# Reading a minibinder's interface with a cellobiose-specific IIA protein

Our target was the cellobiose-specific IIA component of a Propionibacterium phosphotransferase system, a pathway for sugar uptake. The site consisted of two helical stretches and the loop between them, a mix of polar and hydrophobic surface. Against it lay a 67-residue minibinder that made contact through two helices.

Target sequence: MPPSSTVWLMDDGRSGAPAGASSQPDNPTSELSTFSFRIIALAGEAHSLAVQSIRASQHSDFAEAGTLLERAEARLTDCHEVQTEALTAHARGEQLPVDILLIHAQDHLSMASTMIEDAQVFLDIYRRLATSPANPIPLEE

Starting binder: SDAAERKRRERREFDPVYDRLFLAIAGVALQARLEGGERGERLERLARELAAELLRAWRAFERRQAQ

Computed backbone of the complex, before any changes:
């Protein structure tokens, strides 16, 4: 009955909400693993989308590259929402779910963020290359 | 639009700072658990103070992005 956010997060699969399974944790230990794995998964998706954007840019599919970048950025925002939930719980007295896996997950987040920045640069470069004027005639004649 | 481009630029500037501060807070909290005792308690209080500040900064940033 209590929708408690402070005492216990044990959830025994009461994901009776509509289709599209919920990612609710099953027990306290599973909550720590779920938290870190969710960040890793979201960061991995962001990284993959950014790489796909670079490939689209290489093939002059610039609208597709832009769409892929927007999706990558949305996954990164999802990561920050997960982090902010943890900060909120921590500020209210709960333990921050810190372990080696979480610190590693932050490295993946940083790498995904960097890849997204690079993908924007490559988009700009390839777009300019696609519109470059012809070079002048050589030395003689 | 210009507004959308400005919001994306602001997020690109904010996100690295947020991530770095989150990692620093996580490190302090981990150190607090490893130290224990009086020093561990001081480190835990520091982590909570920093987390509250970062949370306020995040909330202010998100409100600005929604405008």
């Amino acid at each position: 009955m209590p929708p408690s956010s402070t005492v216990w997060l044990m959830d025994d699969g009461r994901s009776g909400a509509p289709a599209g399974a919920s990612s609710q944790p099953d027990n306290p230990t599973s909550e720590l693993s779920t938290f870190s794995f969710r960040i890793i998964a979201l960061a991995g998706e962001a990284h993959s989308l950014a790489v796909q954007s670079i490939r689209a840019s290489q093939h002059s599919d610039f609208a597709e590259a832009g769409t892929l970048l927007e999706r990558a950025e949305a996954r990164l925002t999802d990561c920050h929402e997960v982090q902010t939930e943890a900060l909120t719980a921590h500020a209210r007295g709960e333990q921050l779910p810190v372990d080696i896996l979480l610190i590693h997950a932050q490295d993946h987040l940083s790498m995904a963020s960097t890849m997204i920045e690079d993908a924007q640069v490559f988009l700009d470069i390839y777009r300019r290359l696609a519109t470059s004027p012809a070079n002048p005639i050589p030395l003689e004649e | 639009s210009d507004a959308a481009e400005r919001k994306r630029r602001e997020r690109r500037e904010f996100d690295p700072v947020y991530d770095r501060l989150f990692l620093a807070i996580a490190g302090v909290a981990l150190q607090a658990r490893l130290e224990g005792g009086e020093r561990g308690e001081r480190l835990e209080r520091l982590a909570r103070e920093l987390a509250a500040e970062l949370l306020r900064a995040w909330r202010a940033f998100e409100r600005r992005q929604a405008q």

Nothing was measured in a lab: every structure and every outcome was computed. Each mutant was built on the best design so far, the working design, and replaced it only if predicted to bind better. Mutations always refer to the binder.

## 1. D19->A + F22->M

On the binder's first helix, D19 hydrogen-bonded to target H80 and touched L109, while F22 lay against target Q83, L87 and Q106. For this mutant, predicted binding was essentially unchanged. Methionine kept all three partners, whereas alanine gave up the hydrogen bond. Apparently that bond was dispensable here, and a flexible hydrophobic chain could stand in for the ring.

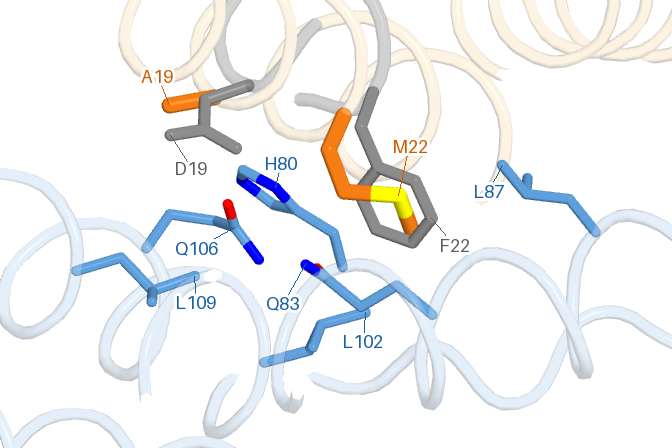
D19->A and F22->M near target H80, Q83, L87 and Q106, with old side chains gray, new ones orange and target residues blue. Throughout, dashed lines are the polar contacts of just the one model drawn; the text goes by what most predictions agree on, which may be fewer bonds.

## 2. A26->M + E44->Q

A26 rested on V98 in the target's loop, and E44, on the second helix, hydrogen-bonded to target H90. Set against the working design, the mutant was a weaker predicted binder. Methionine reached target L102 as well, but Q44 lost the H90 bond and binder R33 lost its bond to the V98 backbone. Either crowding by the loop or the missing bonds could have been responsible.

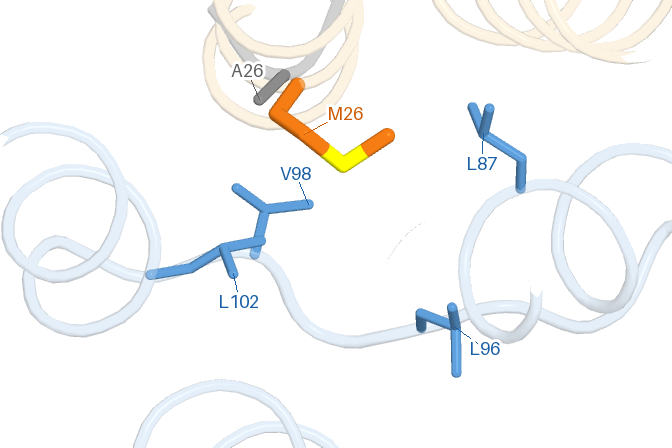
A26->M beside target L96, V98 and L102.

## 3. Y18->T + R33->N

Y18 covered target H80, Q83 and L87 and hydrogen-bonded to T84; R33 bonded to the loop backbone at L96 and V98. This mutant ranked far lower for predicted binding. It could not be placed reliably on the target, so its contacts were unknown. Shortening both side chains may have removed two anchors at once.

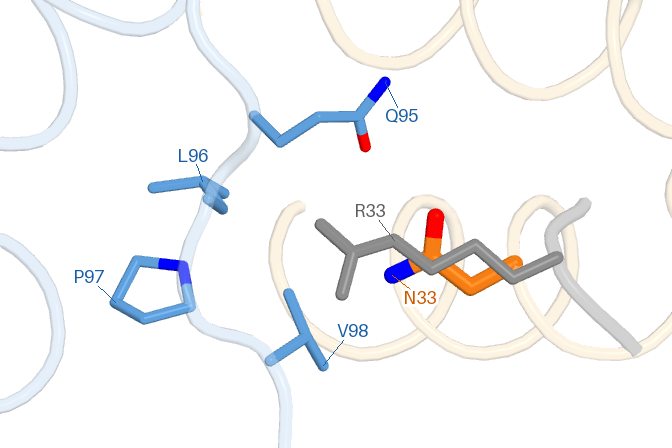
R33->N by target loop residues Q95, L96, P97 and V98.

## 4. D15->E

D15, on the first helix, leaned on target H80. With glutamate there, computed binding held steady. The longer acid touched the same histidine, so the extra methylene seemed to add little.

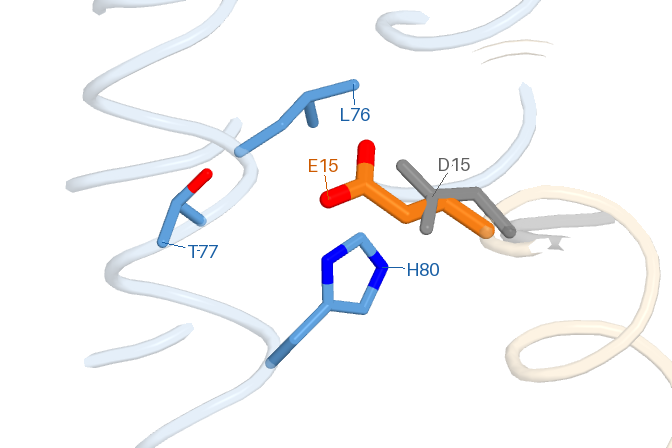
D15->E near target L76, T77 and H80.

## 5. Y18->L + A26->L

This pair changed the tyrosine spanning target H80 to L87 and the alanine on V98. The mutant was predicted to bind worse. L18 kept only H80 and, lacking a hydroxyl, lost the bonding to T84. L26 traded V98 for target L102 and Q106. The tyrosine's lost reach was a plausible cause, though bulk at 26 could also have contributed.

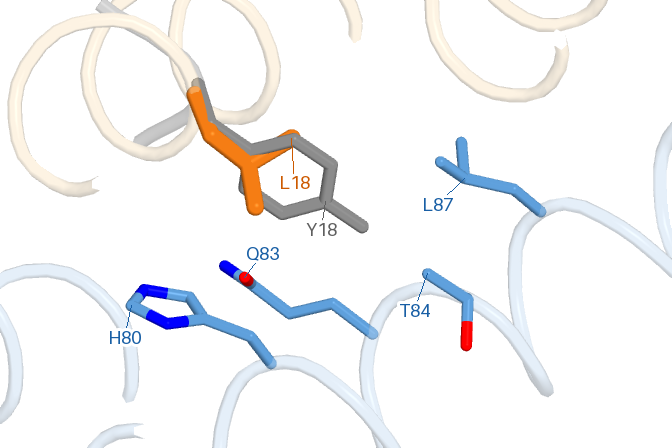
Y18->L against target H80, Q83, T84 and L87.

## 6. F22->Y

Here a hydroxyl was added to the ring that met target Q83, L87 and Q106. The result was a roughly equivalent binder in the prediction. Tyrosine kept Q83 and L87 but let go of Q106, and its hydroxyl found no hydrogen bond, perhaps explaining why nothing was gained.

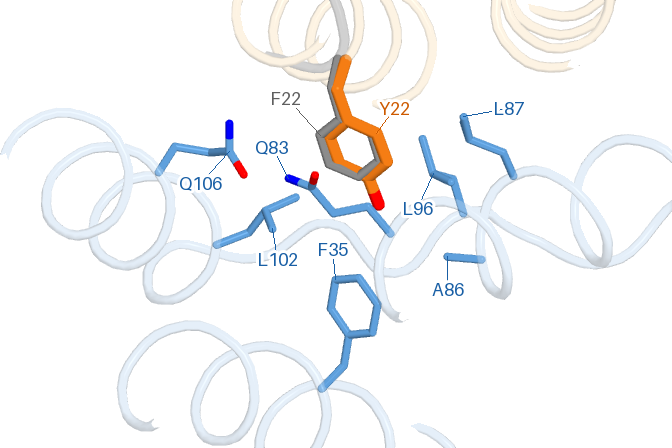
F22->Y among target Q83, L87, L102 and Q106.

## 7. I25->R + W58->F

I25, on the first helix, only grazed target L96; W58, on the second, lay over H80 and T84. Compared with the working design, the mutant ranked lower for expected binding. Yet arginine gained target L87 and a hydrogen bond to H90, and phenylalanine kept both partners, although binder R33 lost its V98 bond. The contacts did not readily explain this; placing a charge beside leucine may have been costly.

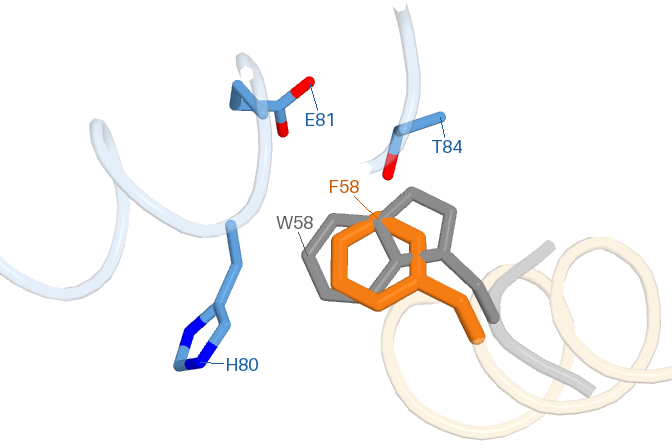
W58->F near target H80, E81 and T84.

## 8. D19->E + E44->P + L54->I

D19 bonded to target H80, E44 bonded to H90, and L54, on the second helix, touched L87. Predicted binding deteriorated sharply, and no trustworthy arrangement of the complex emerged. Proline, which cannot donate a backbone hydrogen bond, may have disrupted the second helix, but the three mutations were never separated.

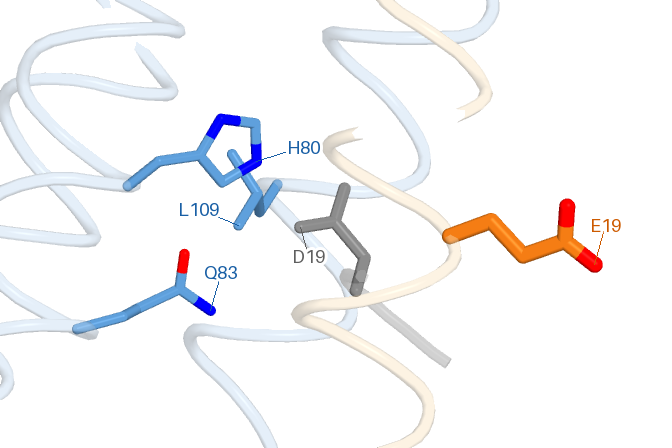
D19->E near target H80, Q83 and L109, with the mutant overlaid on the earlier design's pose.

## 9. D15->Y + W58->R

Both D15 and W58 touched target H80, and the tryptophan also met T84. This mutant was predicted to bind better, and became the working design. Y15 lay against H80, R58 hydrogen-bonded to T84, and binder F22 picked up target F35 and L96. A broad ring on the histidine and a polar partner for the threonine both made chemical sense, but neither could be credited alone.

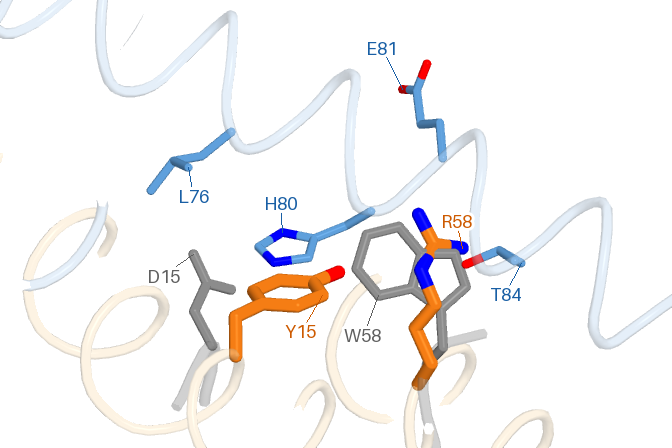
D15->Y and W58->R around target L76, H80, E81 and T84.

## 10. F22->Y + I25->V + R33->Q

F22 now sat among target F35, Q83, L87, L96 and L102. I25 brushed L87 and L96, and R33 held the loop at Q95 and L96. Against the new working design, this was a far weaker predicted binder. Y22 exchanged F35 and L96 for Q106, V25 rested on L87, and Q33 lost the backbone bond. Loosening the loop at two points may have been too much.

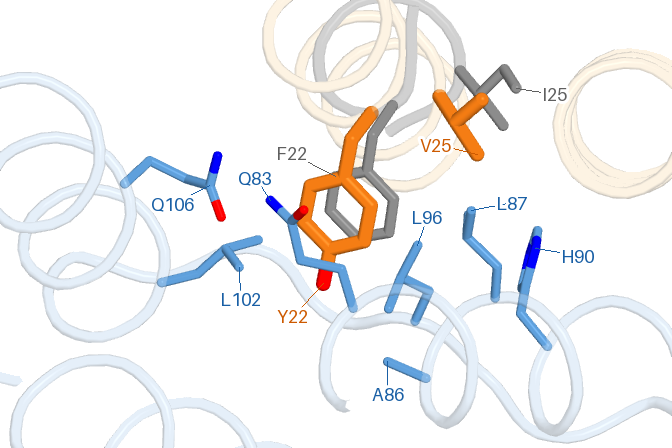
F22->Y and I25->V near target Q83, L87, H90 and L96.

## 11. A47->S

A47, on the second helix, was only just within reach of target H90. The serine mutant ranked higher for predicted binding and was carried forward. Its hydroxyl hydrogen-bonded to H90. Since nothing else was mutated, the gain belonged to serine, probably because it gave the histidine a partner while adding little bulk.

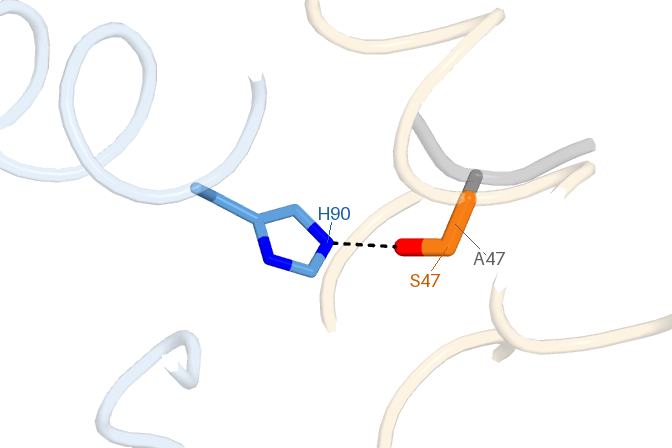
A47->S beside target H90.

## 12. D19->N

D19 still bonded to target H80 and touched L109. On replacing the acid with its neutral amide, modelled binding stayed about level. Asparagine kept L109 but lost the hydrogen bond. As in the first mutant, that bond appeared to matter little.

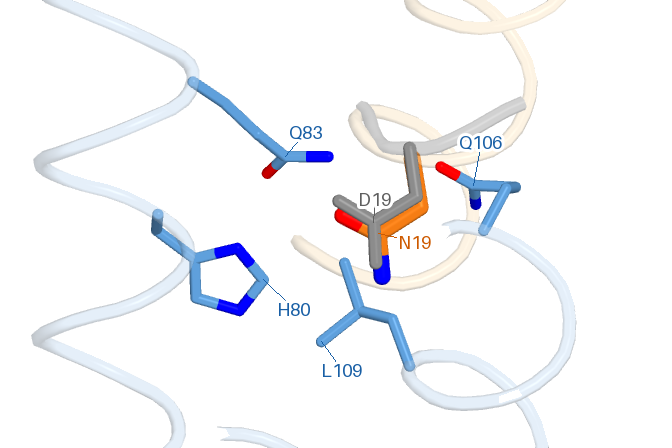
D19->N near target H80, Q83, Q106 and L109.

## 13. R8->K + I25->Q + A26->E

R8, early in the first helix, formed a salt bridge with target E73, while I25 rested on L87 and A26 on V98. The mutant was expected to bind worse. Lysine made no lasting contact, glutamine only skimmed L87, and glutamate shifted to L102 and Q106. Binder Y18 also lost T84 and L87. Both the broken bridge and polar groups on a hydrophobic patch were plausible costs.

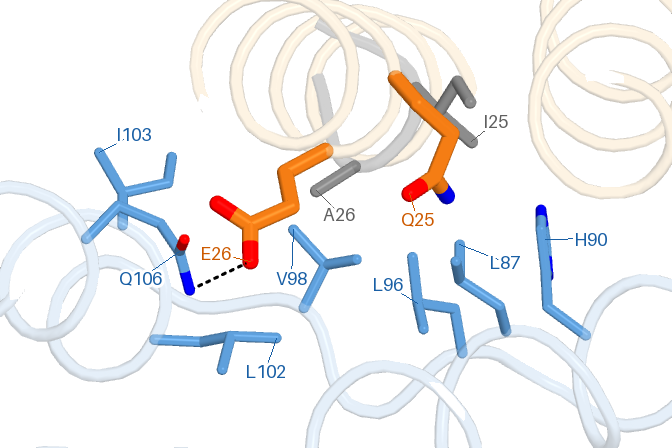
I25->Q and A26->E near target L87, L96, V98 and L102.

## 14. I25->V + A29->S + R63->E

I25 touched target L87, A29 lay just short of H90 and L96, and R63, late in the second helix, had no stable partner. This mutant was a stronger predicted binder and became the working design. Valine kept L87, serine merely brushed H90, and glutamate stayed clear of the target. The contacts offered no explanation, and no mutation could be singled out.

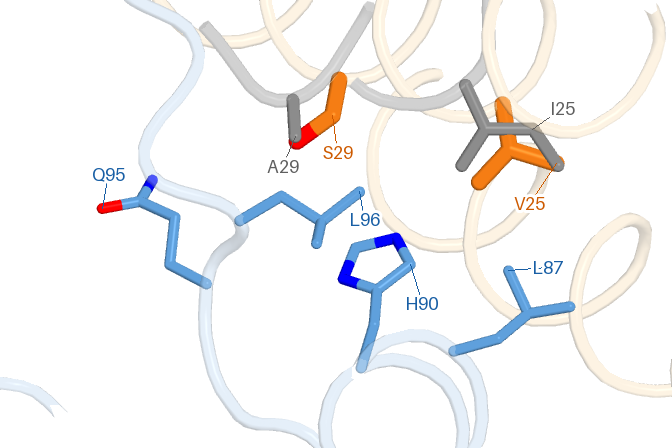
I25->V and A29->S near target L87, H90, Q95 and L96.

## 15. E5->F + F22->Y + L55->W

E5 made no regular contact, F22 met target Q83, L87, L102 and Q106, and L55, on the second helix, covered L87 and T88. The mutant ranked far below the working design in predicted binding. F5 stayed unengaged, Y22 lost L102, and W55 swapped L87 for T84; binder A51 also lost target A91. Because Y22 alone had been tolerated earlier, the bulky tryptophan was a suspect, though an unproven one.

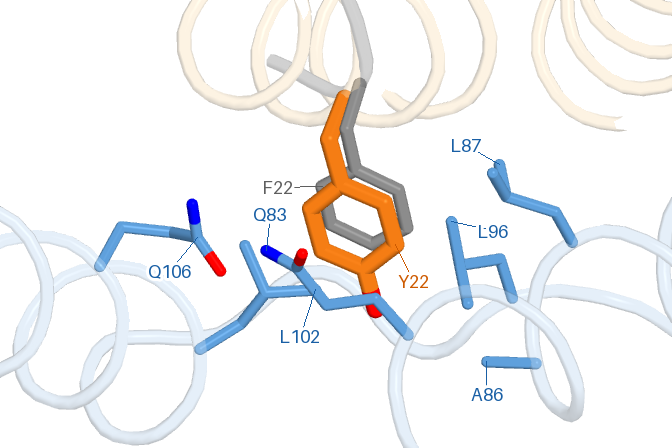
F22->Y among target Q83, L87, L102 and Q106.

## 16. R33->Q

R33 lay along target Q95 and bonded to the L96 backbone. With glutamine, computed binding was much the same. Both contacts survived, suggesting that the charge was unnecessary. All three mutations of mutant 10 had now been tolerated in other settings, so their cost there probably depended on the combination or the background.

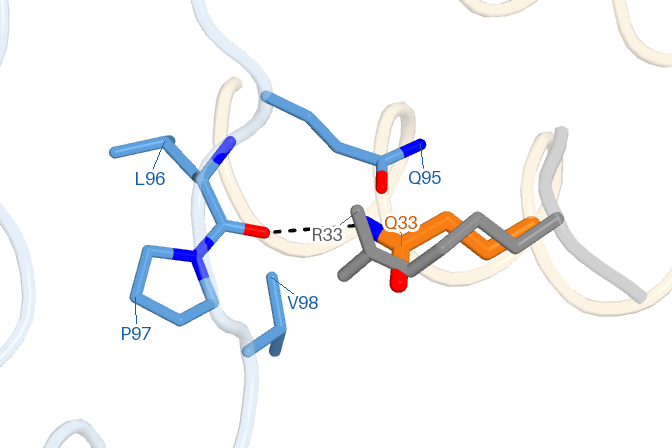
R33->Q along target Q95, L96, P97 and V98.

## 17. Y15->N + F22->S

Y15 covered target H80, and F22 bridged Q83 and L87 to L102 and Q106. This mutant was predicted to bind far worse. Asparagine still touched H80, but serine reached neither L102 nor Q106. Removing two rings probably left the interface underpacked, though their separate shares were unknown.

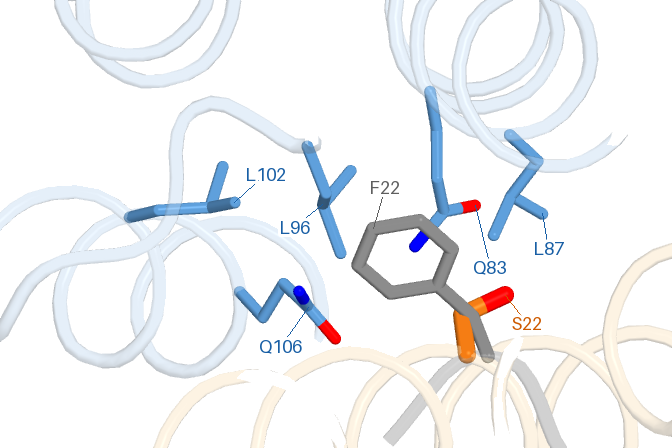
F22->S near target Q83, L87, L102 and Q106.

## What the target wanted

Mutant 14 finished as the best design, with a confidently modelled interface and far better predicted binding than the start. It carried D15->Y + I25->V + A29->S + A47->S + W58->R + R63->E.

Final binder: SDAAERKRRERREFYPVYDRLFLAVAGVSLQARLEGGERGERLERLSRELAAELLRARRAFEERQAQ

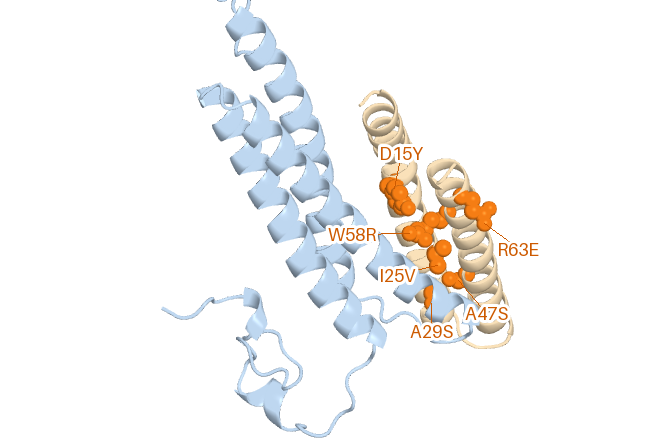
The final complex, with the target pale blue, the binder pale orange and side chains that differed from the start as orange spheres.

The predictions favored a hydrophobic center around target L87, supplied by binder Y18, F22, V25, A51, L54 and L55. Position 22 suited a large, mostly nonpolar side chain, and 18 suited tyrosine, which both packed and bonded to target T84.

Around that center, they favored a small hydroxyl at binder 47 for target H90, the only gain traced to a single mutation, and the pairing of Y15 on target H80 with R58 on T84. Binder R8 kept its bridge to target E73. Position 33 accepted arginine or glutamine when the bond to the target's loop survived, and 19 was forgiving.

The predictions argued against shrinking Y18, enlarging A26, putting long polar chains at 25, or introducing serine at 22, proline at 44 or tryptophan at 55. Each of those warnings came from combined mutations, so all remained inferences.